Nanobody design against a DUF86 domain-containing protein

The target was a DUF86 domain-containing protein from Bacteria candidate phyla.

Target sequence: MKAAKKDYGVYLHDIVSAIGKIRAYTKESRDLFFKDEKTQDAVIRQFSIVGEAAAKLPSSMKGQYAEIPWKQIIGMRNIIVHDYSEIDLTTIWDTIEKGLPVLEKTVVAMLKNLSK

Starting nanobody, numbered sequentially along the chain: QVQLVESGGGLVQAGGSLRLSCAASGNLSNVYVMGWYRQTPGSQRELVATIEADGGRFAGNTNYVDSVKGRFTISGDNAKNTVYLQMSSLKPEDTAVYYCNLVKDGGRPWETEQYWGQGTQVTVSS

The predicted pose of the binder on its target:
Amino acid sequence: MKAAKKDYGVYLHDIVSAIGKIRAYTKESRDLFFKDEKTQDAVIRQFSIVGEAAAKLPSSMKGQYAEIPWKQIIGMRNIIVHDYSEIDLTTIWDTIEKGLPVLEKTVVAMLKNLSK
Amino acid sequence: QVQLVESGGGLVQAGGSLRLSCAASGNLSNVYVMGWYRQTPGSQRELVATIEADGGRFAGNTNYVDSVKGRFTISGDNAKNTVYLQMSSLKPEDTAVYYCNLVKDGGRPWETEQYWGQGTQVTVSS
Repeated sequence: MKAAKKDYGVYLHDIVSAIGKIRAYTKESRDLFFKDEKTQDAVIRQFSIVGEAAAKLPSSMKGQYAEIPWKQIIGMRNIIVHDYSEIDLTTIWDTIEKGLPVLEKTVVAMLKNLSK
Repeated sequence: QVQLVESGGGLVQAGGSLRLSCAASGNLSNVYVMGWYRQTPGSQRELVATIEADGGRFAGNTNYVDSVKGRFTISGDNAKNTVYLQMSSLKPEDTAVYYCNLVKDGGRPWETEQYWGQGTQVTVSS
């Protein structure tokens, strides 16, 4: 009975929600992020949610926003899932500061286009 | 740093075929998608097709706008650093300037660089 038509808004909302959680967890503090393993784990979980939700979006929708590195975003989920002995916290923090604002702006625009 | 040169456009009758080529040169490391867009006067540029680069090869997933599915095929030749758009069963509504696009890693996490060709005209007469 589940209609799958237009479920893509759910995935876009999941991305926005995950970005908001990352900001809440880190409180815009690099020092907190680098010092607190609980915060690190919570942030990494939210990046996995972003990657999973992005993977479920149709290629045609993502193709309209080619400036967004969808492959990197989805692949970050895979890196987190197949953890190695060292996690690059500097790369994660750089992504929080520089990548998330761009992705958020784009996803908000995608949501507006869906609700037309 | 990257240059894209489109070719293969022209005038063709409805039902006909054309093959567009996009030759890429310059620093092609970390390319992750190439594609074709098209634009008519007074409208915004729209996606036509994309092909993902995977391990330095254009052999990844392809994507098409619905209006061209089954009629257009995007493919790549890694030896020539060239991407093709094979267009078949052409319709007057396919008339547009076709632009090649290339997206690569911008060097920072989740940053990209985009490159565009100058465009090639495709005109489909009825």

All structures and effects on binding described here were computed, and none was tested by experiment.

The first trial changed the binder's CDR3, T to Q at position 112 and Q to H at position 114. T112 had hydrogen bonded to the backbone of target E67 and rested on target P69, while Q114 lay against E67. As a result, predicted affinity fell sharply, and the starting design remained the current lead. The variant could not be placed reliably on the target. Glutamine may have been too long for the close backbone contact at 112, though either change could have been responsible.

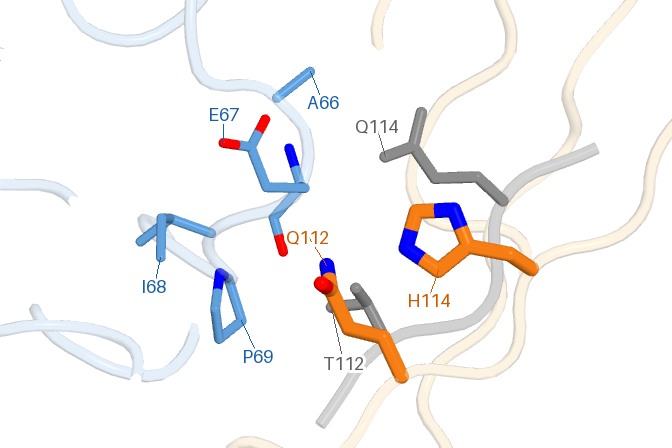
T to Q at 112 and Q to H at 114 near target A66 to P69, with old side chains gray, new ones orange and target residues blue. In every panel, a dashed line is a polar contact in that particular model; the text follows the consensus of the predictions, so the two can differ.

Trial 2 changed Y to R at position 32 in CDR1 and P to R at position 109 in CDR3. Y32 had packed against target P69 and K71, and P109 against target T91. The binder bearing both arginines was predicted to engage far less tightly than the current lead and was dropped. No dependable pose emerged. A positive charge near target K71 and the loss of proline's restraint on the loop were both plausible causes.

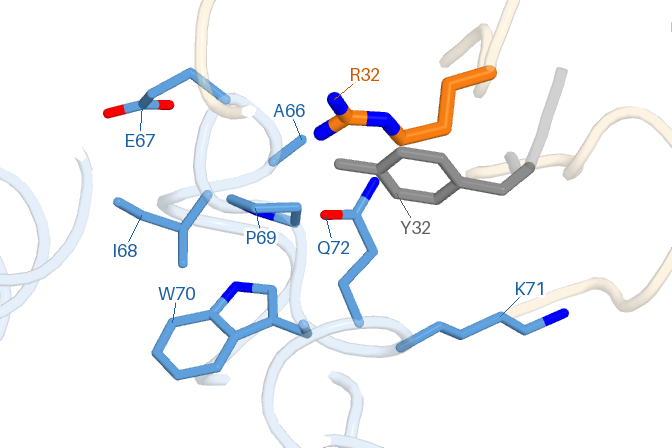
Y to R at 32 beside target A66 to Q72.

Trial 3 returned to the threonine contacting target E67 and P69, changing T to S at position 112. The predicted outcome for engagement was essentially no change, and the lead stood. Serine kept the backbone hydrogen bond but gave up P69. Binder N63 gained contact with target G63, while binder Q114 left E67. The hydroxyl appeared to matter more than the methyl group.

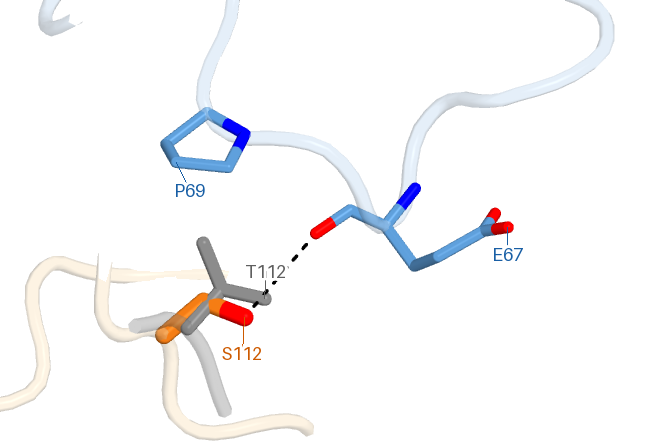
T to S at 112 beside target E67 and P69.

Trial 4 changed Y to A at position 32, removing the ring that lay on target P69 and K71. With alanine installed, the design was expected to be about an equivalent binder, and it was not adopted. A32 made no lasting contact, while binder R108 formed a salt bridge with target D94. Either the tyrosine had contributed little or the new bridge offset its loss.

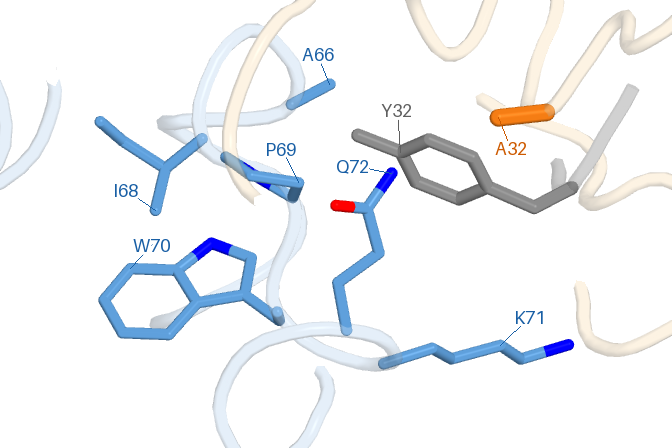
Y to A at 32 near target P69, K71 and Q72.

Trial 5 changed W to G at position 110 and T to N at position 112, both in CDR3. W110 had filled a pocket lined by target F47, P69, Q72, I73, M76, T95, G99, L100 and L103, with a backbone hydrogen bond to Q72. T112 had held the target's E67 backbone. A great deal of predicted affinity was lost, and the pair was discarded. The variant had no trustworthy pose. Emptying a largely hydrophobic pocket was the likeliest cause, although the asparagine may have contributed.

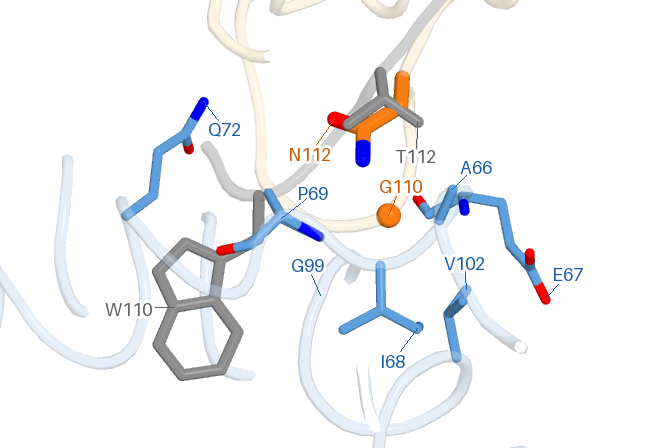
W to G at 110 and T to N at 112, overlaid on the earlier design's pose near target E67, P69, Q72 and G99.

Trial 6 changed E to P at position 111, a CDR3 residue that had only grazed target P69, Q72 and K98. The proline variant was modeled as engaging much less tightly than the current lead and was set aside. Its position on the target was uncertain. Since the glutamate had touched so little, the likely problem was that proline distorted the backbone next to binder W110.

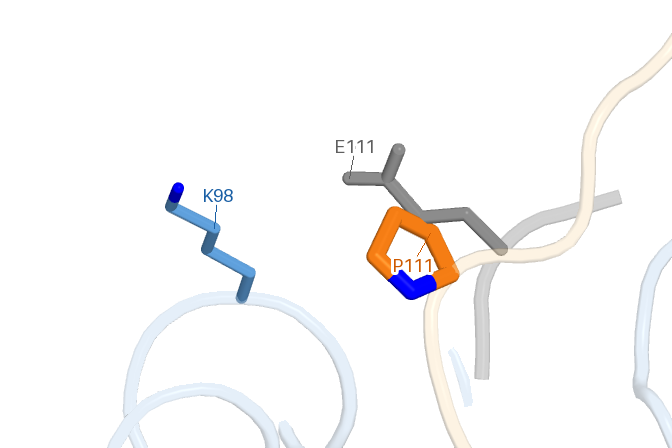
E to P at 111 near target K98.

Trial 7 changed D to E at position 54 in CDR2 and P to F at position 109. D54 had no persistent target contact, and P109 lay on target T91. The predicted outcome was a loss of engagement, so neither change was kept. No reliable pose was found. As in trial 2, replacing proline with a large residue may have disturbed the loop, but neither trial tested this alone.

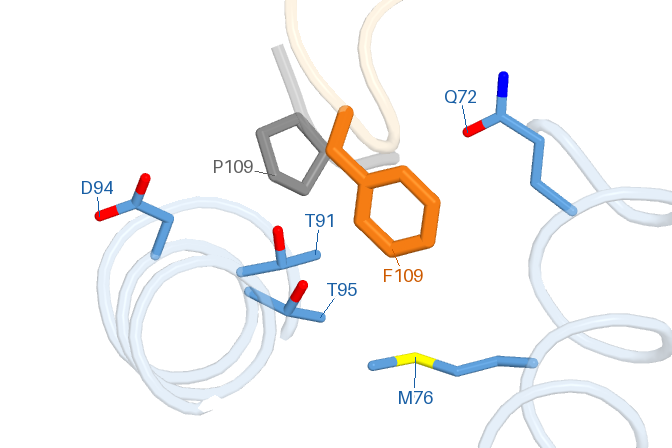
P to F at 109 near target M76, T91, D94 and T95.

Trial 8 changed R to S at position 108 in CDR3 and T to E at position 112. R108 had sat near the like charge of target K98, and T112 against target E67 and P69. With these installed, the design was predicted to be a far inferior binder and was rejected. It lacked a credible pose. Any relief of repulsion at 108 may have been outweighed by placing a longer, acidic side chain beside target E67.

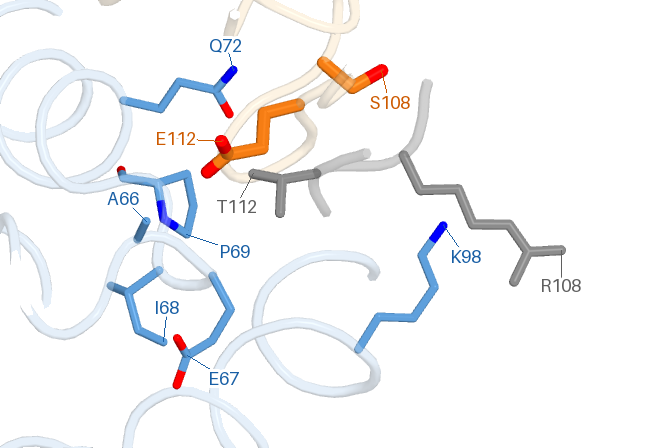
T to E at 112 and R to S at 108 near target E67, P69, Q72 and K98.

Trial 9 changed Y to F at position 32 and E to T at position 111. Y32 had contacted target P69 and K71, while E111 only brushed the target. Predicted affinity was gained, and this design became the current lead. F32 packed on target P69 and Q72, T111 settled against target K98, and binder W110 reached target V50. A less polar ring and a shorter neighbor for W110 may each have improved the fit, but their effects could not be separated.

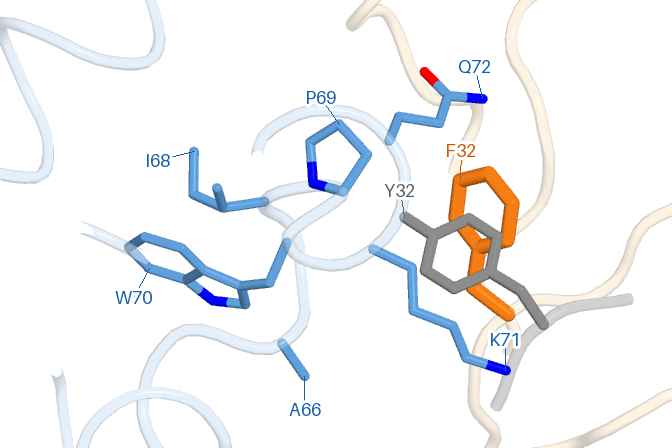
Y to F at 32 near target I68, P69, K71 and Q72.

Trial 10 changed R to H at position 108, where arginine now lay against target K98. The binder bearing histidine was predicted to engage more tightly than the current lead and replaced it. H108 hydrogen bonded to target D94 and packed on both D94 and K98. Binder W110 picked up target G99, while binder F32 and P109 left target Q72 and T91, respectively. Histidine, being mostly uncharged, probably satisfied the aspartate without repelling the lysine.

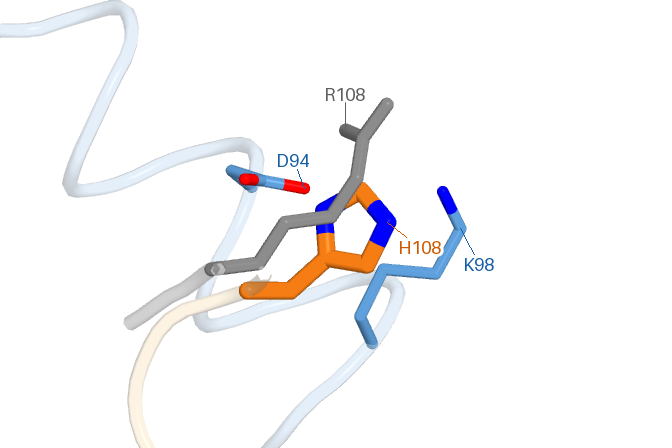
R to H at 108 beside target D94 and K98.

Trial 11 changed D to L at position 105, a CDR3 residue with no stable target contact. The computed outcome for engagement was an improvement, and the change was carried forward. L105 packed on target P69. Binder F32 also gained target I68 and binder T50 gained target A66, although W110 lost target V50. Leucine likely gave the nonpolar proline ring a partner that aspartate could not provide.

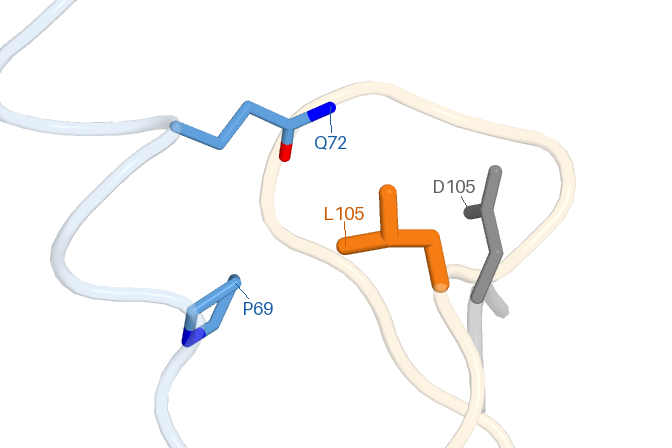
D to L at 105 beside target P69 and Q72.

Trial 12 changed F to E at position 32 and W to Y at position 110. F32 had covered target E67, I68 and P69, and W110 had filled the pocket. With both installed, the design was expected to be an inferior binder, and the lead was retained. E32 scarcely reached target K71. Y110 kept the backbone hydrogen bond and most pocket contacts but missed target M76. Binder A53 gained a backbone hydrogen bond to K71, while binder V33, T50 and V103 lost their packing on target A66 or E67. Poorer nonpolar packing at either changed position could have explained the decline.

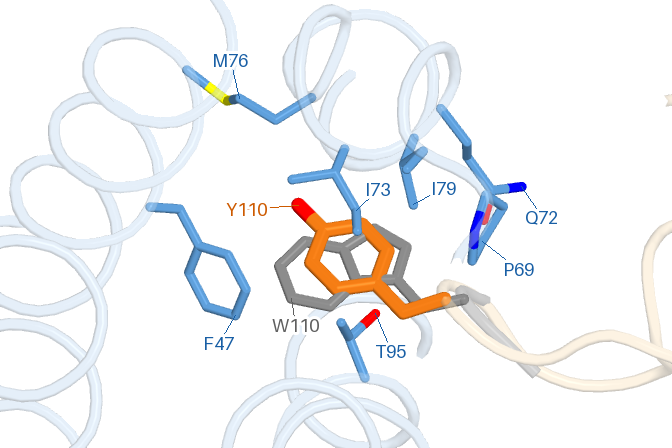
W to Y at 110 among target F47, Q72, I73, M76 and T95.

Trial 13 changed V to K at position 103, a CDR3 residue resting on target E67. Predicted affinity was neither appreciably gained nor lost, and valine stayed. K103 packed on target A66 and E67 without forming a salt bridge. Binder N61 gained a hydrogen bond to target S59 and binder L105 reached target Q72, but binder V33 and T50 lost target A66, and binder L47 lost target Q64. The gains and losses seemed to cancel.

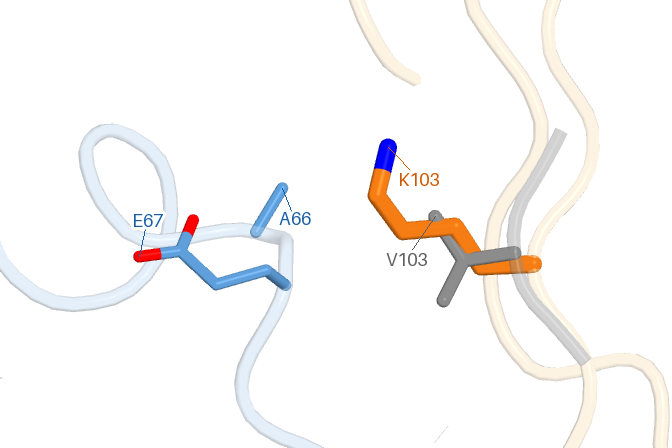
V to K at 103 beside target A66 and E67.

Trial 14 changed V to N at position 103 and T to S at position 112. V103 had touched target E67, and T112 in this lead only packed on target P69. The binder bearing both was predicted to engage more tightly and became the current lead. N103 stayed on E67 and S112 restored the hydrogen bond to its backbone, while binder T111 left target K98. That bond may have helped, which would fit serine making no difference in trial 3, when threonine still formed it. Asparagine's share remained unknown.

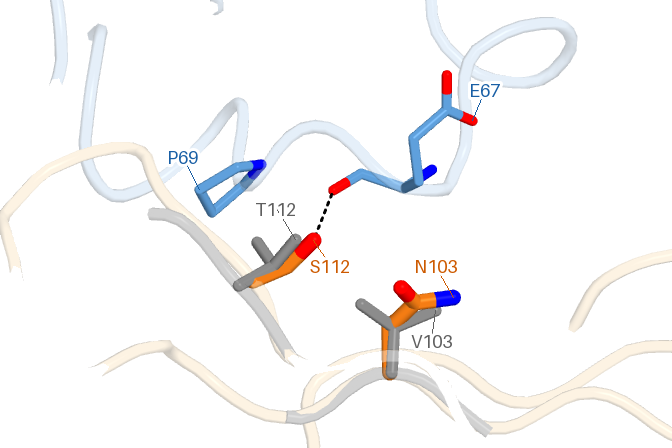
T to S at 112 and V to N at 103 beside target E67 and P69.

Trial 15 changed Q to K at position 114, which had been in only faint contact with target E67. The predicted outcome for engagement was little or no change, and the lysine was not kept. K114 packed on E67 but formed no salt bridge. As at 103, an opposite charge near this glutamate appeared to offer little.

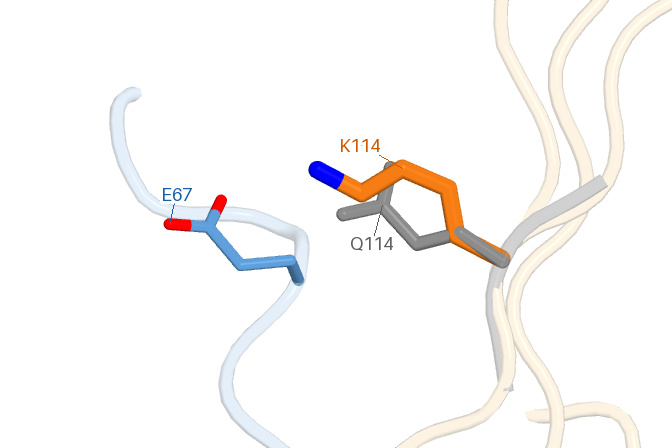
Q to K at 114 beside target E67.

Trial 16 changed R to S at position 57 in CDR2 and G to P at position 107 in CDR3. R57 had no regular target contact, and G107 just skimmed target D94. With these installed, the design was predicted to be a roughly equivalent binder, and the lead stood. S57 stayed clear of the target and P107 remained marginal, suggesting that neither position bore much of the interface.

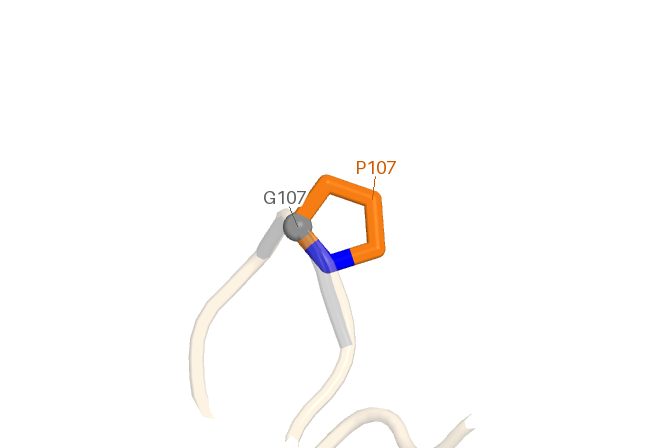
G to P at 107, with no target residue close enough to be drawn.

Trial 17 changed H to E at position 108 and W to I at position 110. H108 had hydrogen bonded to target D94 and packed on target K98, and W110 had occupied the pocket. Predicted affinity dropped steeply, and both changes were rejected. E108 still touched D94 and K98 but lost the hydrogen bond. I110 kept the backbone bond to target Q72 yet no longer reached target F47, L100 or L103, and binder P109 shifted from target D94 and T95 to T91. An underfilled pocket and an acid beside D94 were both plausible causes.

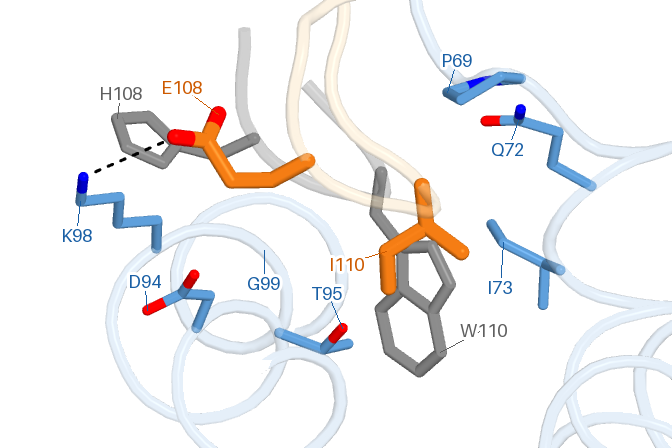
W to I at 110 and H to E at 108 near target Q72, I73, D94, T95 and K98.

The best design was the one from trial 14, carrying F32, N103, L105, H108, T111 and S112. It was predicted to bind far better than the start, with a confidently modeled interface.

Final sequence: QVQLVESGGGLVQAGGSLRLSCAASGNLSNVFVMGWYRQTPGSQRELVATIEADGGRFAGNTNYVDSVKGRFTISGDNAKNTVYLQMSSLKPEDTAVYYCNLNKLGGHPWTSEQYWGQGTQVTVSS

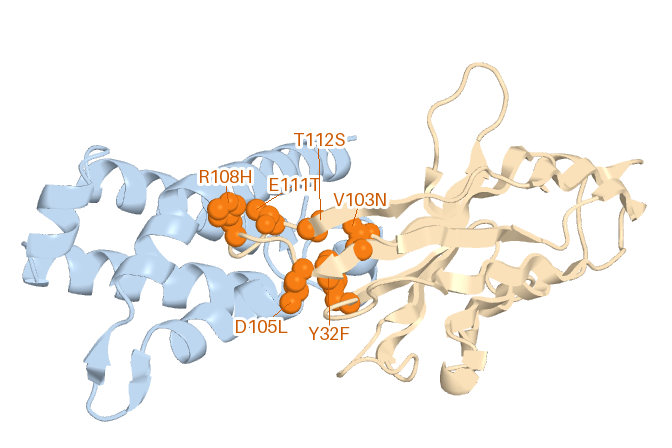
The whole final complex, with the target pale blue, the binder pale orange and side chains that differ from the start as orange spheres.

The predictions favored an interface built around binder W110, filling the pocket at target F47, I73, M76, L100 and L103 and bonding through its backbone to Q72. Around it they favored histidine at 108 for target D94 and K98, leucine at 105 for target P69, and a small hydroxyl side chain at 112 for the target's E67 backbone. The gains from H108 and L105 were the ones shown by single changes. Binder P109 packed on target M76, D94 and T95, and F32 covered target E67 to P69, although alanine at 32 had been tolerated early on. Binder V33, L47, E52, N63 and N103 completed the interface, with E52 forming a salt bridge to target K71.

The clearest change to avoid was proline at 111. The predictions also disfavored smaller residues at 110, large ones at 109, charges at 32, serine or glutamate at 108, and glutamine, asparagine or glutamate at 112, though each was seen only alongside a second change. Lysines placed near target E67 brought no predicted benefit. Overall, the models favored a well-filled pocket surrounded by compact, uncharged side chains.